Nanobody swaps against a bacterial DUF4258 domain-containing protein

The nanobody covered a surface of this bacterial DUF4258 domain-containing protein where a strand edge ran beside helices, with hydrophobic side chains lying among charged ones.

Target sequence: MFLNDYEFTAHAIDVIRERKISESWISDALNNPDWNTVEEDGNLHYFKNIAENNGRVLHVVVNHNAYPKRIVTVYFDRKYKTIKRVKSEE

Starting nanobody: QVQLVETGGGSVQAGDSLTLSCAASERISGFYSIGWYRQVPGKEREPVAALNTLSGSTNYADSVEGRFTISRDNAKNTMYLRMSSLKPEDTAVYYCAATFRMSGVFDFDYWGQGTQVTVSS

At the start, the binder's CDR3 loop lay along target strand residues Y6, E7 and F8, while CDR1 and CDR2 reached target helix residues I13, D14, I16, R17 and E23. All structures were predicted, and each swap's effect was inferred from the modelled interface rather than measured. Each round was compared with the working design, the best one up to that point. Swapped residues always belong to the binder, and their contact partners to the target.

Round 1. F31W+N52Y+R101N changed all three loops. F31 had grazed target I13 and R17, N52 had hydrogen-bonded to E23, and R101 had bonded to N4 and rested on Y6, E7 and P68. Predicted binding was far weaker. The variant could not be placed reliably, and no single swap could be blamed.

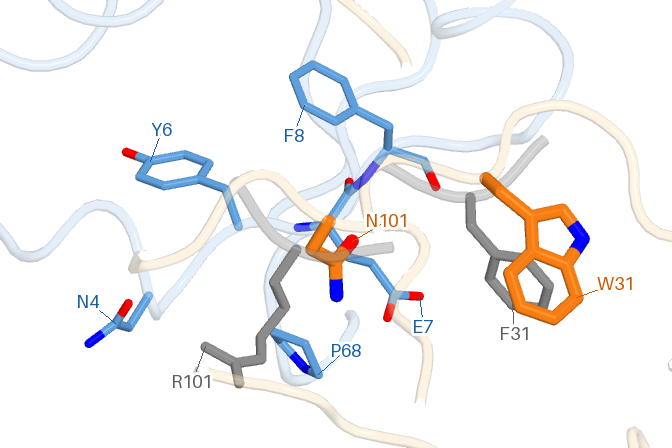
R101N and F31W laid onto the earlier pose near target N4, Y6, E7 and P68, with old side chains gray, new ones orange and target residues blue. Dashes in these pictures mark polar contacts in a single prediction; a bond that most other predictions lack is treated as absent in the text.

Round 2. In S55D+S57I+F100R, S55 had brushed target E23, S57 had no lasting partner, and F100 had paired its backbone with that of F8. Computed binding went up, and all three swaps entered the working design. R100 kept the pairing, packed against E7 and F8, and formed a salt bridge with E7, while D55 and I57 made no steady contact. Placing a positive charge beside the acidic strand residue plausibly helped, though this round did not isolate it.

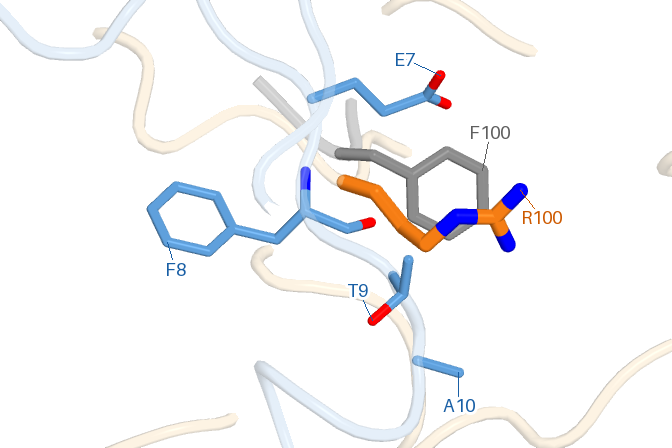
F100R beside target E7, F8, T9 and A10.

Round 3. L54Y replaced a CDR2 leucine that lay against target I16 and R17. The swap was predicted to be strongly deleterious. Tyrosine touched the same residues, but binder T53 lost its backbone hydrogen bond to R17, suggesting that the larger ring disturbed its neighbor.

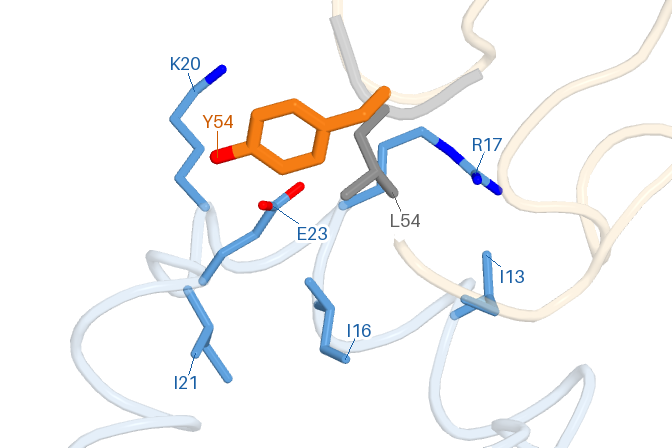
L54Y among target I13, I16, R17 and E23.

Round 4. Y32W enlarged a CDR1 residue that packed against target E23 and hydrogen-bonded to it. Computed binding fell sharply, and no dependable pose emerged. The indole may have been too bulky for the site.

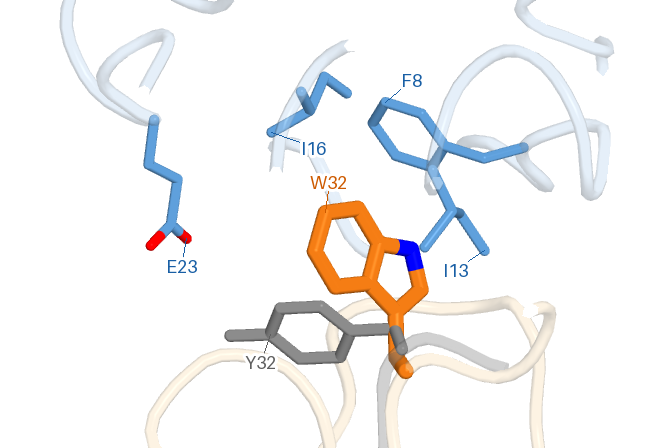
Y32W near target F8, I13, I16 and E23.

Round 5. Y32P exchanged the same tyrosine, the partner of target E23, for proline. Predicted binding was essentially unchanged, and tyrosine was retained. Proline settled against target I13 instead, so nonpolar contact may have offset the lost hydrogen bond.

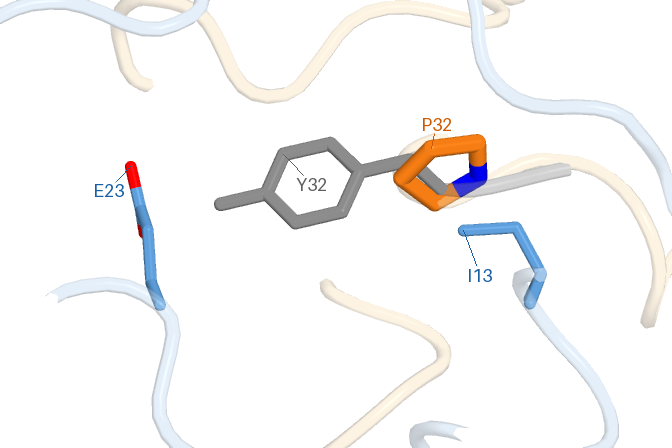
Y32P with target I13 and E23.

Round 6. S29G+T53H+Y110W altered two residues hydrogen-bonded to target R17, S29 and T53, along with Y110, which bonded to E7. The combination was expected to hurt binding. G29 and H53 only skimmed the helix, and W110 had no stable partner. Losing those hydrogen bonds probably mattered, but the swaps' shares were unresolved.

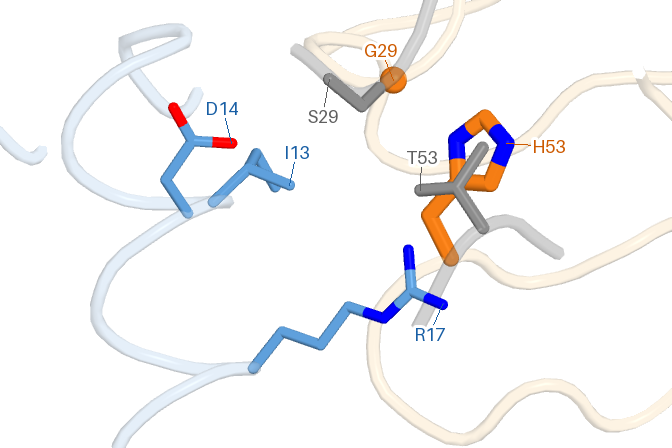
S29G and T53H by target I13, D14 and R17.

Round 7. R100H replaced the arginine that formed a salt bridge with target E7 and packed and paired with F8. Predicted binding became much weaker. Histidine kept only the backbone pairing, and binder Y110 also lost its bond to E7. Being shorter and mostly uncharged, histidine was probably a poor partner for the glutamate, which supported a role for arginine in round 2.

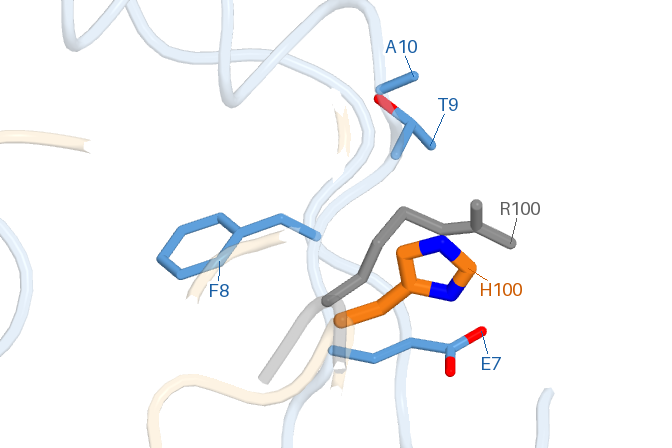
R100H alongside target E7, F8, T9 and A10.

Round 8. M102F changed a CDR3 methionine that touched target L3, F8, I16 and E23. This was predicted to be beneficial, and F102 joined the working design. It paired its backbone with Y6 and packed against Y6, F8, E23, I26, S27 and L30. Binder Y32 also regained contact with F8 and I13, and N52 its bond to E23. The rigid ring probably filled the largely hydrophobic space between strand and helix better than a flexible methionine.

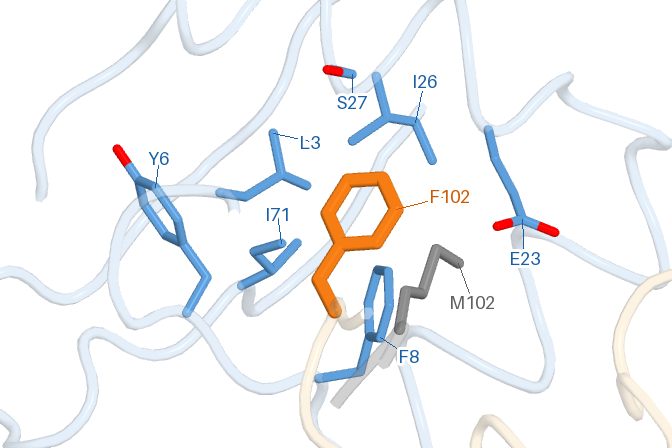
M102F amid target Y6, F8, E23, I26 and S27.

Round 9. Y32H+T53I+L54A acted on the side facing the helices. Y32 had contacted target F8, I13 and E23, T53 had hydrogen-bonded to R17, and L54 had covered I13, I16 and E23. Computed binding dropped steeply, leaving no trustworthy pose. Removing the threonine hydroxyl and shrinking two packing residues could each have contributed.

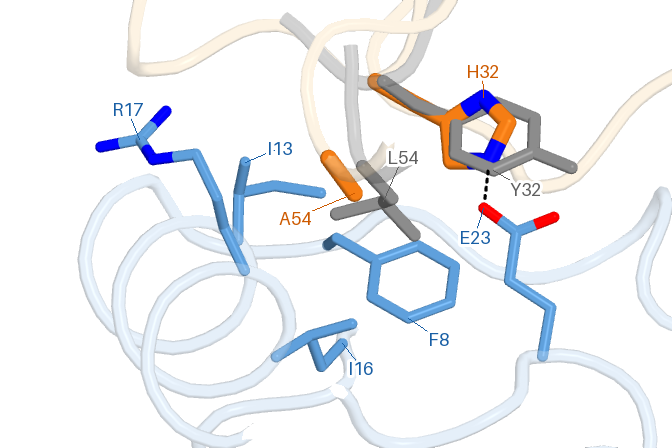
Y32H and L54A near target F8, I13, I16, R17 and E23.

Round 10. R27K kept the charge of the CDR1 arginine that formed a salt bridge with target D14. Predicted binding was weaker. Lysine held no steady contact, and nothing else shifted. Charge alone seemed insufficient, perhaps because D14 required arginine's longer reach and forked hydrogen-bonding group.

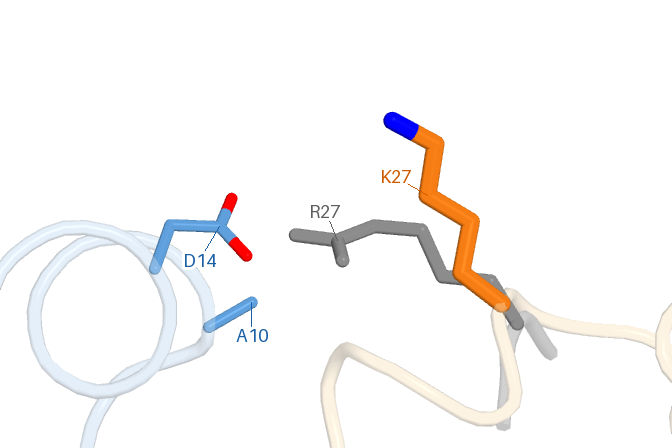
R27K with target A10 and D14.

Round 11. L54I+R100T+F102I introduced three beta-branched residues. L54 had lain on target I13, I16 and E23, R100 had paired with the F8 backbone, and F102 had paired with Y6 while filling the space beside F8, I26 and L30. The set was expected to hurt badly. The model found no convincing placement, so the loss of the long arginine and the aromatic ring remained only a possible cause.

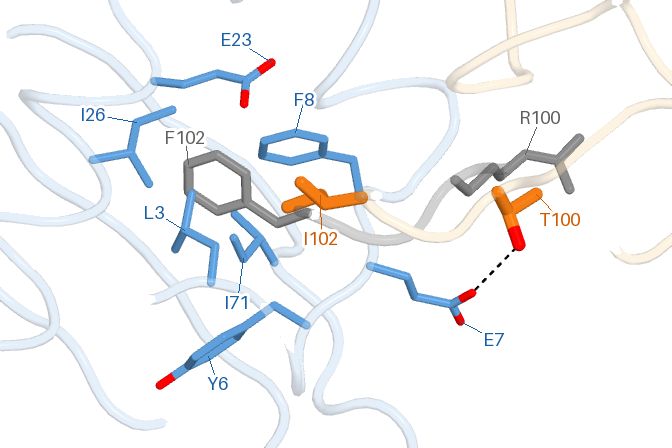
F102I and R100T by target Y6, E7, F8, E23 and I26.

Round 12. R101L replaced an arginine that by then only brushed target Y6 and E7. The swap was predicted to be neutral and was not kept. Leucine packed against E7 and P68, and binder F102 gained a backbone bond to N4, while Y32 lost touch with I13. A positive charge at this position appeared dispensable.

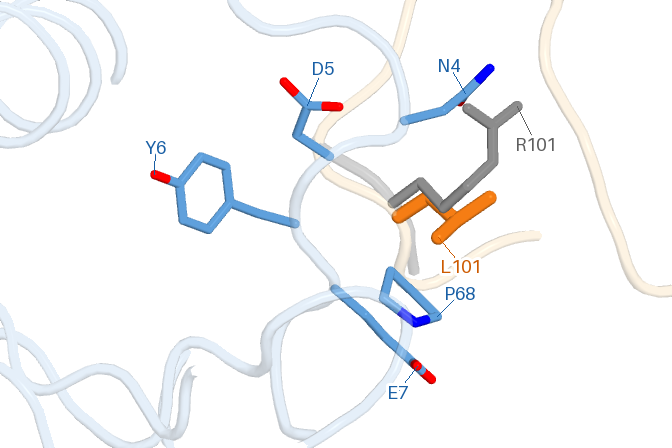
R101L beside target N4, Y6, E7 and P68.

Round 13. S29E+T53D+D107V changed both hydrogen-bond partners of target R17, plus D107, which had no regular contact. Computed binding went far down, and the complex could not be modelled with confidence. Acids near an arginine might seem complementary, but repulsion from nearby target D14 or the cost of burying charge could have outweighed any attraction.

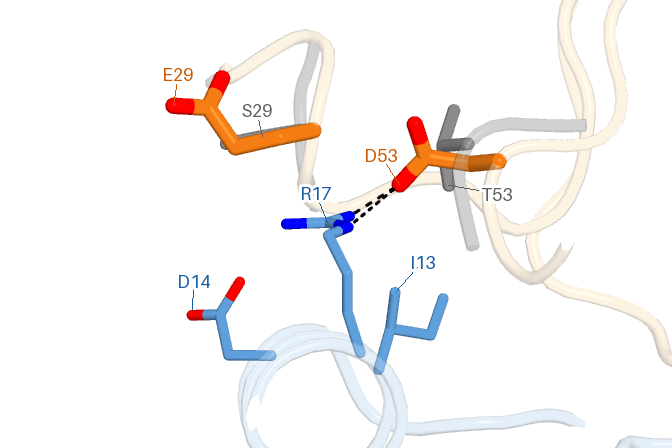
S29E and T53D near target I13, D14 and R17.

Round 14. S29A removed the hydroxyl from a serine whose backbone bonded to target R17. Predicted binding held level, and serine stayed. Alanine made the same bond, consistent with an interaction that depended on the main chain.

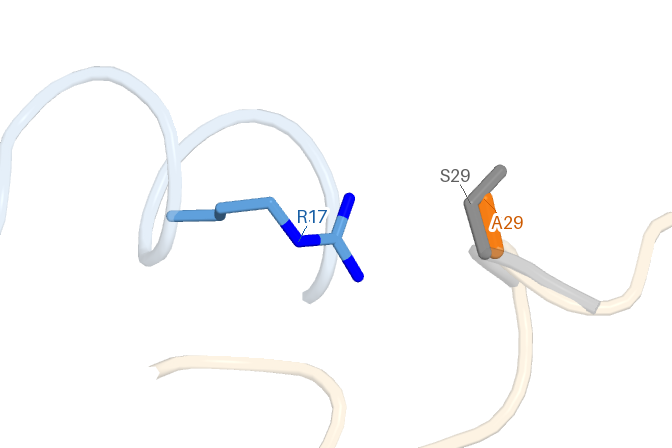
S29A next to target R17.

Round 15. F102T put a small polar residue in place of the ring that touched target Y6, F8, E23, I26, S27 and L30. Much weaker binding was predicted. Threonine hydrogen-bonded to the D5 and Y6 backbones and packed against L3, Y6 and F8, but no longer reached the helix. Binder T53 also lost its bonds to R17. The added polar contacts apparently could not replace hydrophobic bulk.

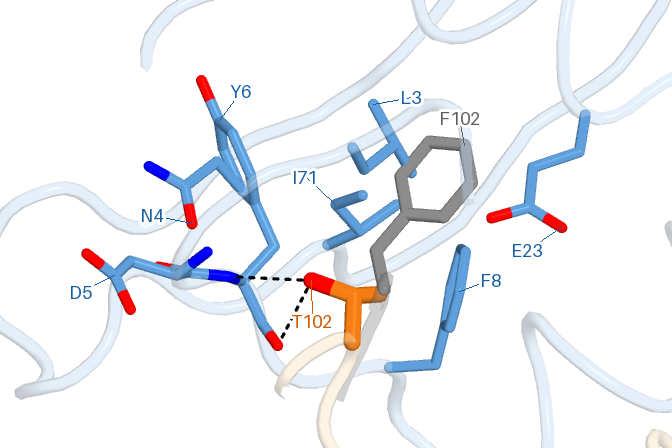
F102T among target L3, D5, Y6, F8 and E23.

Round 16. In L54I+G104N+F106W, only L54 had steady partners, target I13, I16 and E23. Computed binding hardly moved, and the swaps were not adopted. I54 still packed against I16 and E23, while N104 and W106 made no lasting contact. This apparent tolerance of isoleucine pointed to the CDR3 swaps as the likelier problem in round 11.

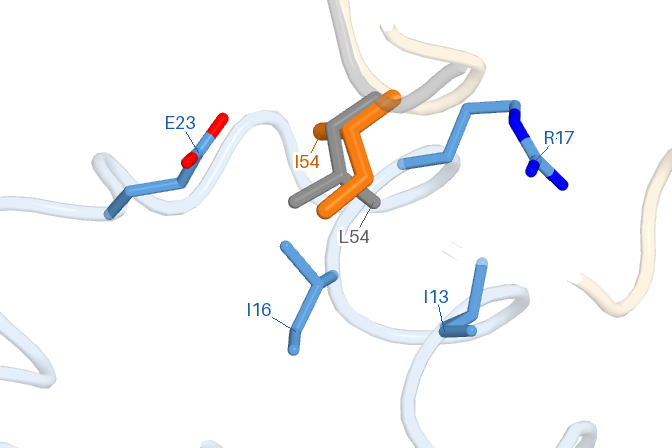
L54I beside target I13, I16, R17 and E23.

Round 17. N52V replaced the CDR2 asparagine that hydrogen-bonded to target E23. It was predicted to be highly deleterious, and no reliable pose was obtained. Valine's side chain cannot donate a hydrogen bond, so it may have left the glutamate partly buried beside a nonpolar group, or changed the loop's shape.

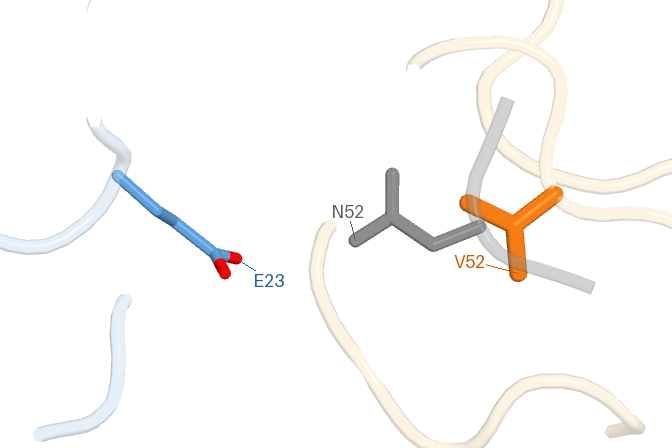
N52V with target E23.

Round 18. N52T+D55A+F102Y changed three residues around target E23. N52 had bonded to it, D55 had held a like charge nearby, and F102 had packed between its helix and the strand. Predicted binding weakened greatly. T52 and A55 lacked stable contacts, Y102 only grazed N4, Y6, F8 and E23, and binder T53 let go of R17. A shorter donor at 52 or a hydroxyl in the hydrophobic space may have outweighed any relief of repulsion.

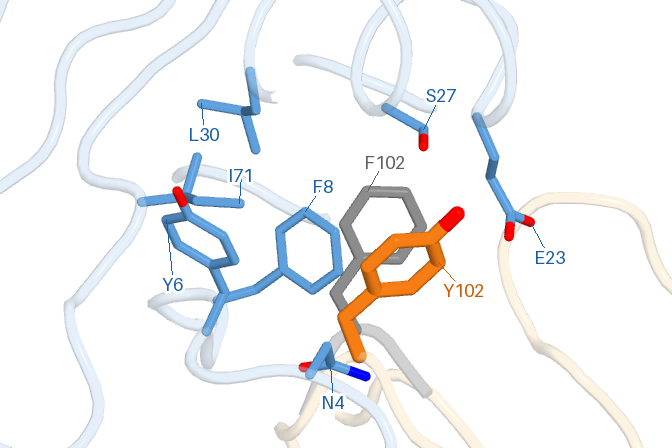
F102Y near target N4, Y6, F8, E23 and L30.

Round 19. Y32T shortened the tyrosine that lay on target F8, I13 and E23 and bonded to E23. Computed binding went down markedly. Threonine touched only I13, binder N52 lost its bond to E23, and L54 shifted from I13 and E23 toward R17. Tyrosine may have helped organize these neighbors. The contacts did not explain why proline, which also touched only I13, had been tolerated, although that round preceded M102F.

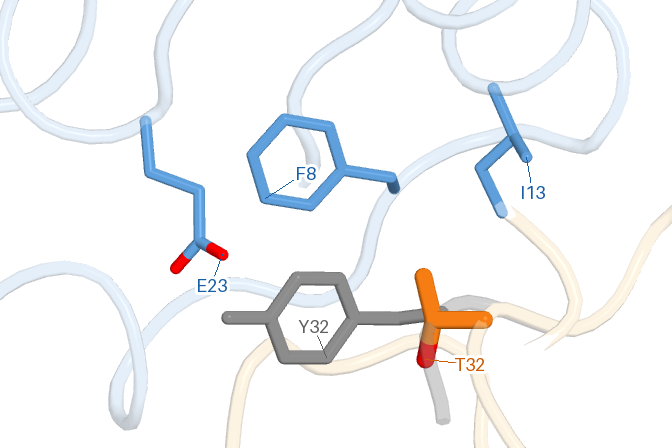
Y32T by target F8, I13 and E23.

The best design overall came from round 8 and carried S55D+S57I+F100R+M102F. Its predicted binding was far stronger than that of the start, and its interface was modelled with moderate confidence.

Final nanobody: QVQLVETGGGSVQAGDSLTLSCAASERISGFYSIGWYRQVPGKEREPVAALNTLDGITNYADSVEGRFTISRDNAKNTMYLRMSSLKPEDTAVYYCAATRRFSGVFDFDYWGQGTQVTVSS

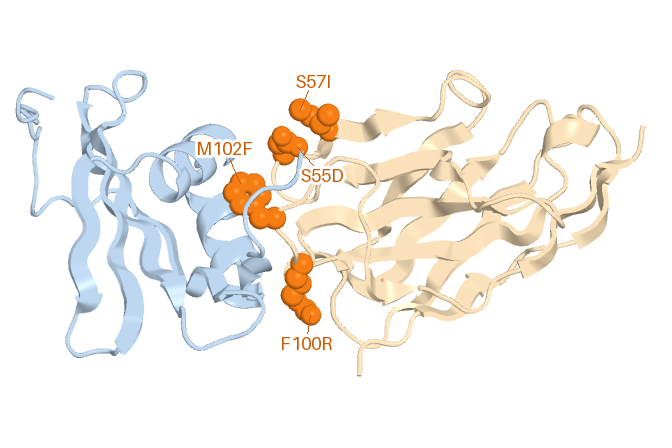
The final complex, with the target pale blue, the binder pale orange and side chains that differ from the start as orange spheres.

The predictions favored a CDR3 that paired its backbone with target Y6 and F8, with phenylalanine at binder position 102 reaching across to I26 and L30. Threonine there fared much worse, as did combinations containing isoleucine or tyrosine. Arginine was preferred at binder position 100, near target E7, although its salt bridge did not persist in the final model.

Against the helices, the predictions favored binder R27 for target D14, N52 for E23, T53 and the backbone of residue 29 for R17, and a medium aliphatic side chain at 54 over I16. Tyrosine was the best-supported choice at 32, while 29 tolerated alanine and 101 tolerated leucine. They argued against lysine at 27, tryptophan or threonine at 32, valine at 52, tyrosine at 54 and histidine at 100. Acids at 29 and 53 also looked unfavorable, though they were tried only in combination.